Sequence edits to a nanobody designed against a putative pterin-4-alpha-carbinolamine dehydratase

The target is a putative pterin-4-alpha-carbinolamine dehydratase from Nonomuraea.

Target sequence: MSEWKQEGEEIRRTVTAPDFPTAIRIVDEIAVKAEELNHHPDIDIRWRTLHLTLTTHDAGGLTDLDHQLAAIIDDIARKHGA

Starting nanobody, numbered sequentially along the chain: QVQLVESGGRLVQTGGSLRLSCAASGDTISNYNVGWFRQAPGKEREFVAAILRSDDDTYYADSVAGRFTISRDNAKNTVALQMNSLKPEDTAIYYCAALDPLSKKPRYQYWGQGTQVTVSS

Here is the predicted structure of the unmutated complex.
Amino acid sequence: MSEWKQEGEEIRRTVTAPDFPTAIRIVDEIAVKAEELNHHPDIDIRWRTLHLTLTTHDAGGLTDLDHQLAAIIDDIARKHGA
Amino acid sequence: QVQLVESGGRLVQTGGSLRLSCAASGDTISNYNVGWFRQAPGKEREFVAAILRSDDDTYYADSVAGRFTISRDNAKNTVALQMNSLKPEDTAIYYCAALDPLSKKPRYQYWGQGTQVTVSS
């Protein structure tokens, strides 16, 4: 919630990892959870910084799954010191 | 097709505790990702907590983290939400929902009818 900013019909967050391998581990862990939910963020990887975007395209906006996945991403980032 | 029924909602005072239960029938609850959501009058439904099928990992909205605990009891085929240190802001209808990981749609498919929680000052 506090780390995510709503921009129109999307929510976005930036996650900066301590180093590049940690950024990749964060992406890998997000991927596992996203597959389990069958709901996936857009991820833009810039070295050790991740730009994350959540929306539900076929709903034309945010859904319960966007907010749930945001909470999951926040937990993963926290576990990795980001 | 799983059916979900919430129970346990009632009026409690600020600082009190309450335990909600989500009973599943027609299928095994551990086959699903299960979430609790809530909706206060005039507000959009918001995420509260989830327990994932594959690893029993739990996740919480920032507003409830440290105060609420989600758990699953496979023997009873239920999911519970333990709510401690309740605040008036927690007043809402609480919904249990199940996500079938095999579904083609990225939506919670099965919803209970909700249980009212009211936290008085």

All structures here are computed models, and every effect on binding is a prediction drawn from them, not a measurement.

The first mutant, Ala50Val+Asp55Phe+Pro106Ser, is a much poorer predicted binder than the starting design, which remains the current lead. In the lead, CDR2 residues Ala50 and Asp55 respectively rest against target Gln68 and form a salt bridge with target Lys33, while Pro106 in CDR3 lies against target His39. The mutant cannot be placed reliably on the target, so its contacts are unknown. Phenylalanine cannot pair with a lysine charge, and serine loosens a loop that proline restrains, but neither effect is tested alone.

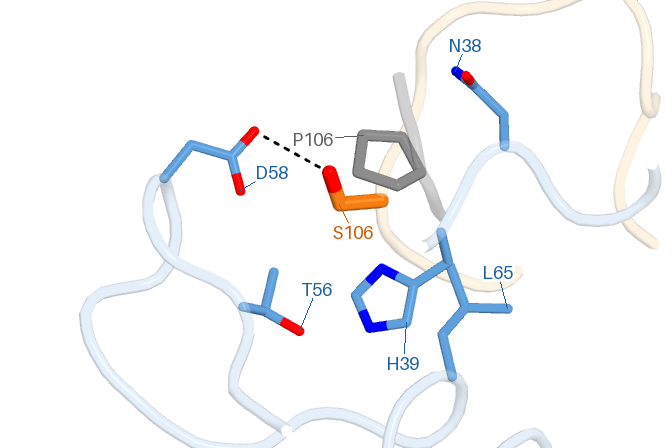
Pro106Ser is shown near target Asn38, His39, Thr56, Asp58 and Leu65, with the old side chain in gray, the new one in orange and target residues in blue. Here and below, any dashes link polar atoms that lie close in one sampled model; the text counts only contacts that most of the models share.

With Ala50Leu+Lys105Glu, the modelled interaction gets stronger, and this mutant becomes the current lead. Leu50 meets target Gln68 just as alanine does, and its larger nonpolar side chain may fill the space beside that helix more completely. Position 105 in CDR3 makes no lasting contact with either charge. Elsewhere, binder Arg107 loses its salt bridge to target Asp58, Pro106 leaves target His39, and Trp111 leaves target Asp64. The contacts therefore do not account for the gain.

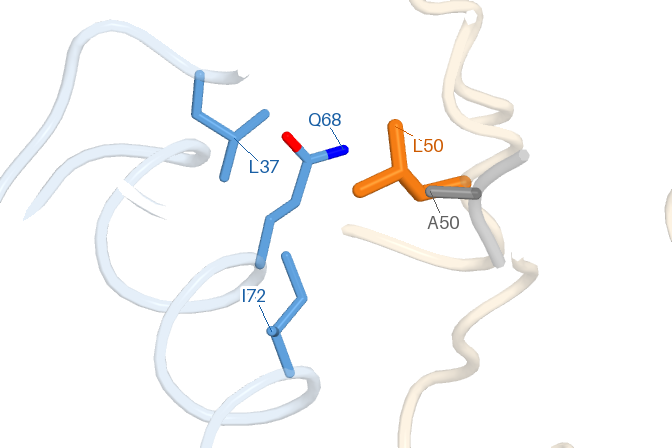
Ala50Leu is shown with target Leu37, Gln68 and Ile72.

Gly35Ser+Pro106Asp+Tyr108Leu weakens predicted binding and is set aside. Ser35 in CDR1 gains a hydrogen bond to target Gln68, which glycine only grazes. In CDR3, however, Leu108 gives up the tyrosine's hydrogen bond and packing with that same glutamine, lying against target Asp64 and Leu65 instead. Asp106 replaces a proline that skims target Leu65 and brings a negative charge close to target Asp58. This repulsion and the loss of the tyrosine plausibly outweigh the serine bond and some added packing by binder Phe37, Leu50 and Trp111.

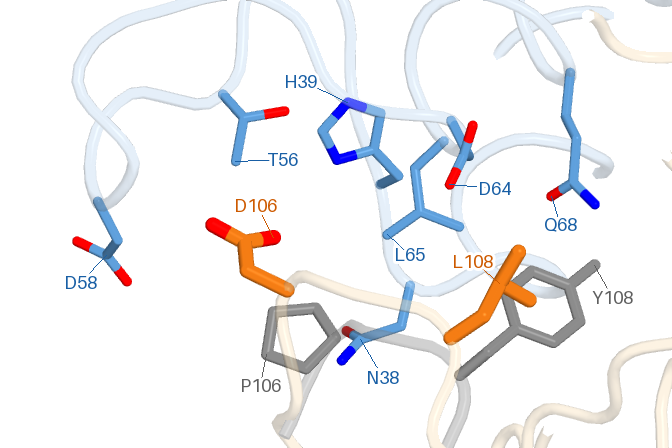
Pro106Asp+Tyr108Leu is shown with nearby target residues, including Asp58, Asp64, Leu65 and Gln68.

Leu50Ala+Ser103Asn gives a poorer predicted binder, so the lead keeps its leucine. The restored Ala50 still touches target Gln68, though with less nonpolar surface. In CDR3, the backbone of Ser103 hydrogen-bonds to target Asn38, whereas Asn103 has no persistent partner. New contacts from binder Leu52 to target Glu36 and from binder Asp62 to the backbone of target Met1 do not compensate. The result fits a preference for leucine at position 50, although the edit at 103 could also be responsible.

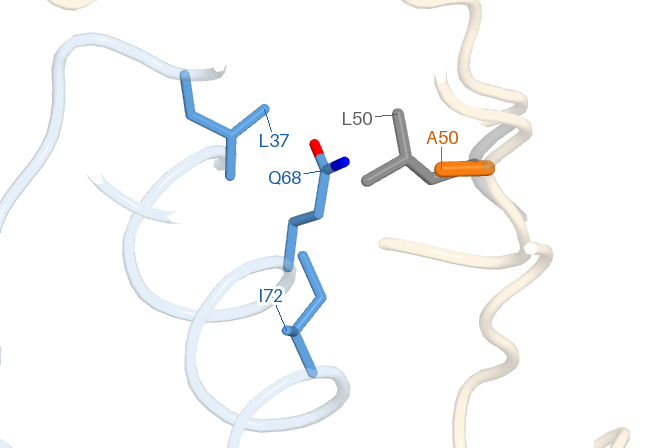
Leu50Ala is shown beside target Leu37, Gln68 and Ile72.

For Asn33Leu+Tyr59Arg+Leu99Asn, predicted binding is far weaker, and the lead is unchanged. In the lead, Asn33 in CDR1 hydrogen-bonds to the backbone of target Glu36, Tyr59 in CDR2 covers target Ala71, Ile72 and Asp75, and Leu99 in CDR3 leans on target Leu37. No dependable complex emerges for the mutant. Each edit may be a chemical mismatch, since the first removes a hydrogen-bonding side chain and the other two put charged or polar groups against largely nonpolar surface.

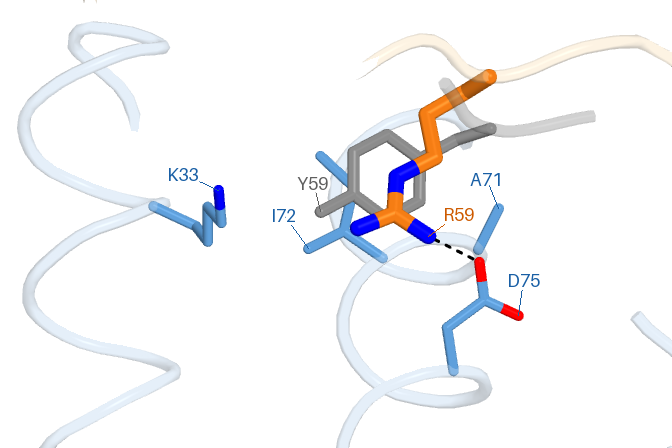
Tyr59Arg is shown with target Lys33, Ala71, Ile72 and Asp75.

Ser54Lys+Pro101Ile makes a better predicted binder, and both edits are carried forward in the current lead. In CDR2, Ser54 hydrogen-bonds to target Glu36; Lys54 bonds to that residue through its backbone and also packs against it. A positive side chain may suit this acidic neighbourhood, although no salt bridge appears. In CDR3, Pro101 only brushes target Glu36 and Asn38, but Ile101 makes a backbone hydrogen bond to Asn38, perhaps because it has the amide hydrogen that proline lacks. Either edit could supply the gain, which comes despite binder Leu52 losing contact with target Lys33.

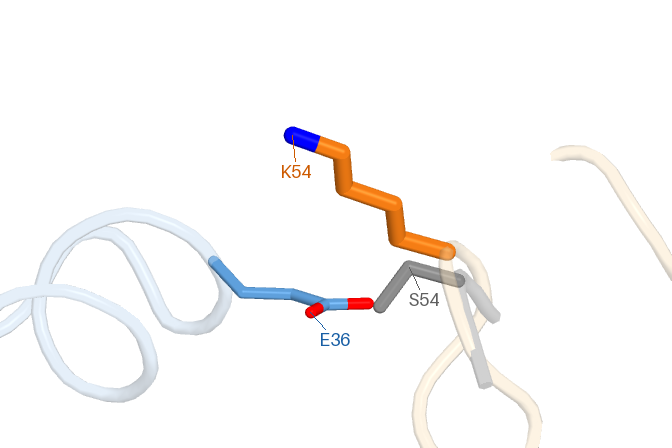
Ser54Lys is shown next to target Glu36.

The modelled interaction gets much weaker with Tyr59Phe+Ile101Arg+Tyr108Gln, which is not kept. Phe59 preserves the ring's contacts with target Ile72 and Asp75 and also reaches Ala71. Arg101 trades the backbone bond with target Asn38 for a salt bridge, packing and a hydrogen bond at target Glu36, and binder Arg53 pairs with that glutamate too. Gln108 loses the tyrosine's hold on target Gln68 and finds no replacement, while binder Pro106 leaves target Thr56. Extra charge pairing at Glu36 thus seems a poor exchange for the CDR3 contacts, though the missing hydroxyl at 59 may also matter.

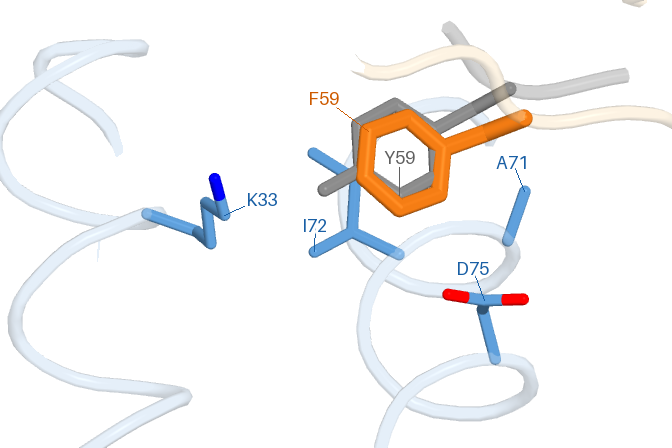
Tyr59Phe is shown with target Lys33, Ala71, Ile72 and Asp75.

Lys54Gly+Tyr59Leu+Ile101Val is a far poorer predicted binder, leaving the lead in place. Gly54 no longer engages target Glu36. Leu59 contacts target Gln68 and Ala71 in place of Ile72 and Asp75, while binder Phe47 loses target Ala71 and Leu50 loses target Gln68. Val101 retains the backbone bond to target Asn38, so the disrupted CDR2 contacts are the likelier cause.

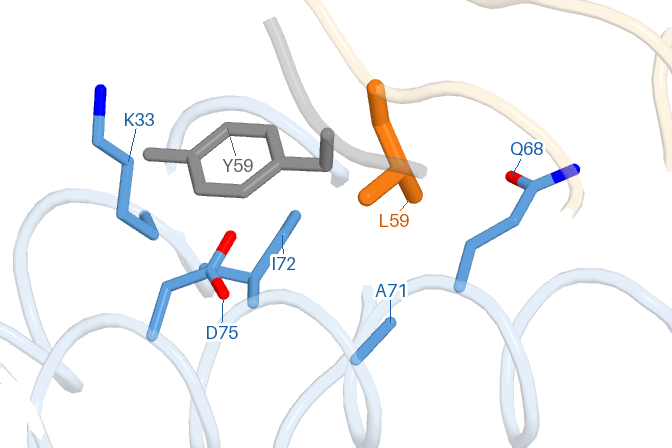
Tyr59Leu is shown among target Lys33, Gln68, Ala71, Ile72 and Asp75.

Predicted binding is also much weaker for Tyr59Gly+Ile101Trp, and neither edit is retained. The model does not settle on a bound arrangement. Glycine removes the whole side chain that covers target Ile72 and Asp75, and tryptophan may be too bulky where the binder backbone approaches target Asn38. Both explanations rest on the lead's structure alone.

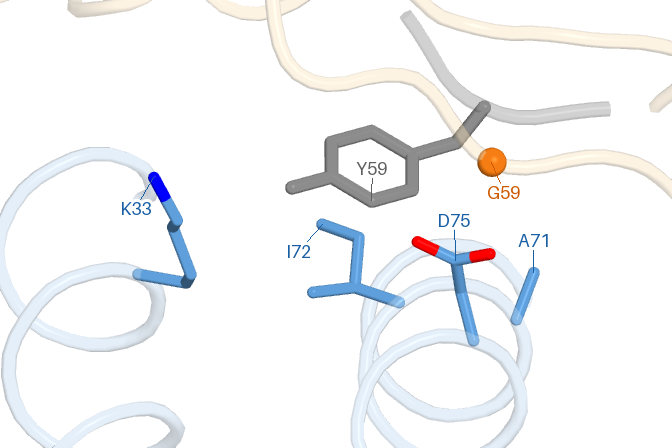
Tyr59Gly is shown with target Lys33, Ala71, Ile72 and Asp75.

Asn33Ser+Leu99Val weakens the modelled interaction sharply and is dropped. Ser33 keeps the hydrogen bond to the backbone of target Glu36, and Val99 sits against target Leu37, which Leu99 only skims in this lead. Binder Leu50 and Leu52 also gain contact with Leu37, but Leu50 leaves target Gln68 and Phe47 leaves target Ala71. The smaller side chains may let the binder shift toward Leu37 at the expense of the other helix. Keeping the bond at position 33 is not sufficient in this pair.

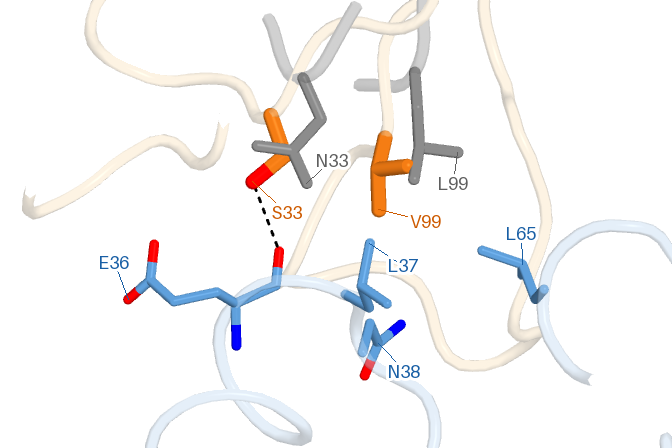
Asn33Ser+Leu99Val is shown with target Glu36, Leu37, Asn38 and Leu65.

Lys54Phe+Tyr59Arg yields a much poorer predicted binder, and the current lead stands. Its position on the target is too uncertain for contacts to be assigned. Phenylalanine removes the positive charge beside target Glu36. Arginine could in principle pair with target Asp75, but it is probably a poor substitute for an aromatic ring over target Ile72. Both mutants carrying Arg59 behave this way, though each has other edits.

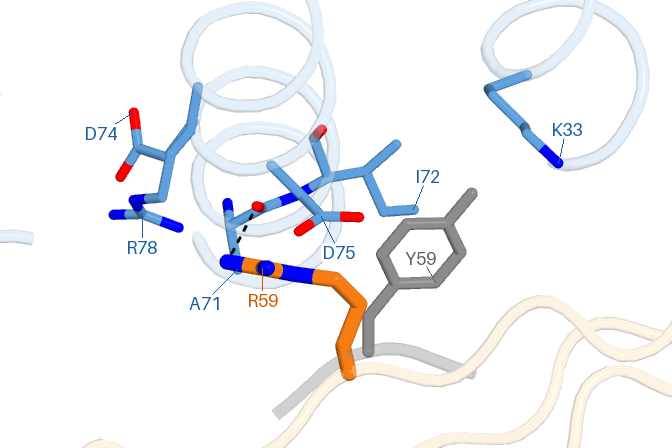
Tyr59Arg is shown near target Lys33, Ala71, Ile72, Asp74, Asp75 and Arg78.

With Asn33Val+Leu52Thr, predicted binding is far weaker, so the lead is retained. Valine has no side-chain group to maintain the hydrogen bond to the backbone of target Glu36, and it makes only glancing contact there and at Leu37. Thr52 in CDR2 still rests on Glu36, as leucine does, but binder Asp55 loses its salt bridge to target Lys33. The lost polar contacts probably cost more than binder Ile101 recovers by packing against target Leu37.

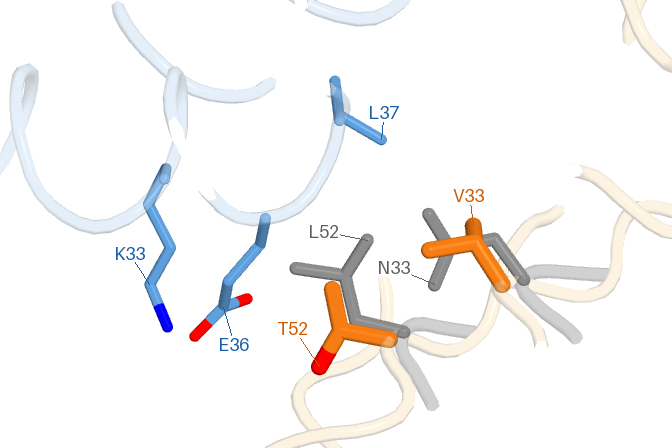
Asn33Val+Leu52Thr is shown with target Lys33, Glu36 and Leu37.

The modelled interaction gets far weaker with Asn33Asp+Arg53Tyr, which is likewise discarded. No trustworthy bound structure results. Aspartate resembles asparagine in shape but lacks the amide that can donate a hydrogen bond to the backbone of target Glu36. Arg53 in CDR2 makes little contact with that glutamate, yet replacing it removes a nearby positive charge. Together the edits may make the binder too negative for this patch.

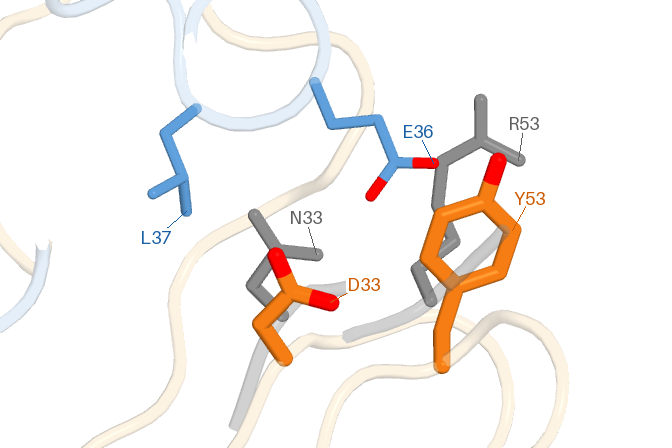
Asn33Asp+Arg53Tyr is shown beside target Glu36 and Leu37.

Thr28Ser+Asp56Gly+Ser103Ile strengthens predicted binding and becomes the current lead. Neither position 28 in CDR1 nor position 56 in CDR2 holds a contact with the target before or after the edit, and Ile103, like serine in the preceding lead, only grazes target Asn38. The visible gain is that binder Ile101 now packs against Asn38. Removing an acidic residue or easing the CDR2 turn with glycine may help indirectly, but the contacts leave the cause open.

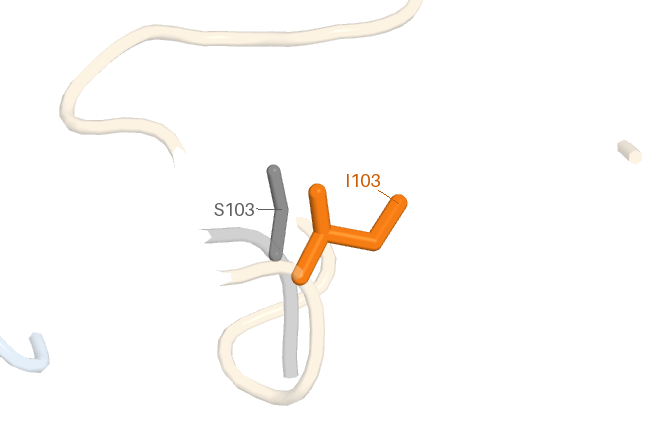
Ser103Ile is shown with no target residue close enough to be drawn.

Arg53Glu+Ile101Pro is a poorer predicted binder and is not carried forward. Position 53 has no stable target contact with either side chain, though glutamate adds negative charge to a loop facing target Glu36. Restoring Pro101 removes both the backbone hydrogen bond and the packing at target Asn38, leaving only a light touch on Glu36. Binder Lys104 picks up contact with Asn38, apparently without making up the loss. This supports a role for Ile101 but does not isolate it.

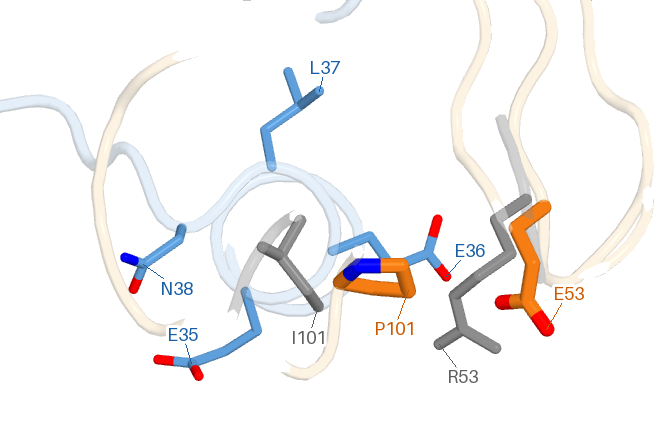
Arg53Glu+Ile101Pro is shown with target Glu35, Glu36, Leu37 and Asn38.

For Asn33Glu+Leu52Met+Asp57Glu, the modelled interaction gets weaker, and the lead again stays. Glu33 lies against target Leu37 and no longer bonds to the backbone of Glu36. Met52 packs more closely than leucine against both residues, and Glu57 in CDR2 preserves the aspartate's salt bridge with target Lys33. Meanwhile binder Ile101 loses its hold on target Asn38, and Phe47 leaves target His67. The edit at 33 may unsettle the surrounding contacts, although its share cannot be separated.

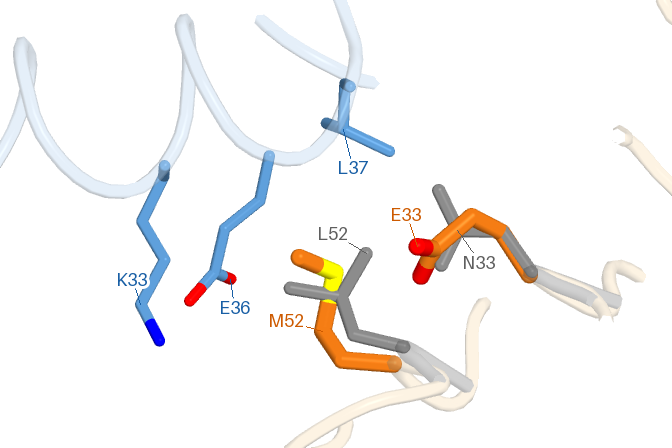
Asn33Glu+Leu52Met is shown with target Lys33, Glu36 and Leu37.

The best design overall carries Thr28Ser+Ala50Leu+Ser54Lys+Asp56Gly+Pro101Ile+Ser103Ile+Lys105Glu. It is a far better predicted binder than the starting nanobody, and its interface is modelled with confidence.

Final sequence: QVQLVESGGRLVQTGGSLRLSCAASGDSISNYNVGWFRQAPGKEREFVALILRKDGDTYYADSVAGRFTISRDNAKNTVALQMNSLKPEDTAIYYCAALDILIKEPRYQYWGQGTQVTVSS

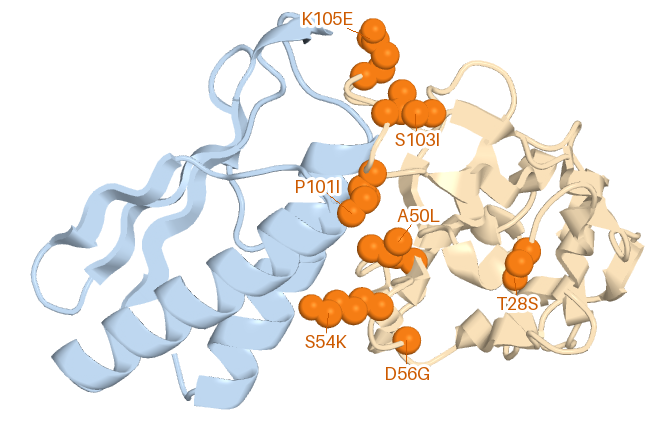
The whole final complex is shown with the target in pale blue, the binder in pale orange and the side chains that differ from the start as orange spheres.

The predictions favor a binder that holds two neighbouring regions of this target. Along the helix from target Asp64 to Asp75, they favor aromatic and nonpolar side chains: Tyr59 over Ala71, Ile72 and Asp75, Leu50 against Gln68, and Tyr108 packing on Leu65 and hydrogen-bonding to Gln68. Framework residues Phe37, Arg45 and Phe47, never edited here, complete this face, with Arg45 pairing with target Asp64. From target Lys33 to Asn38, the favored contacts are more polar: the amide of binder Asn33 bonded to the Glu36 backbone, acidic residues at 55 and 57 paired with Lys33, Lys54 alongside Glu36, and a moderately sized nonpolar residue such as Ile101 with its backbone bonded to Asn38.

The predictions disfavor mutants that replace binder Asn33, Tyr59 or Tyr108, return proline to 101, or put an acid at 106 beside target Asp58. They also suggest that added salt bridges or packing may not repay the loss of established contacts. Because every mutant combines edits, these preferences for individual positions remain inferences.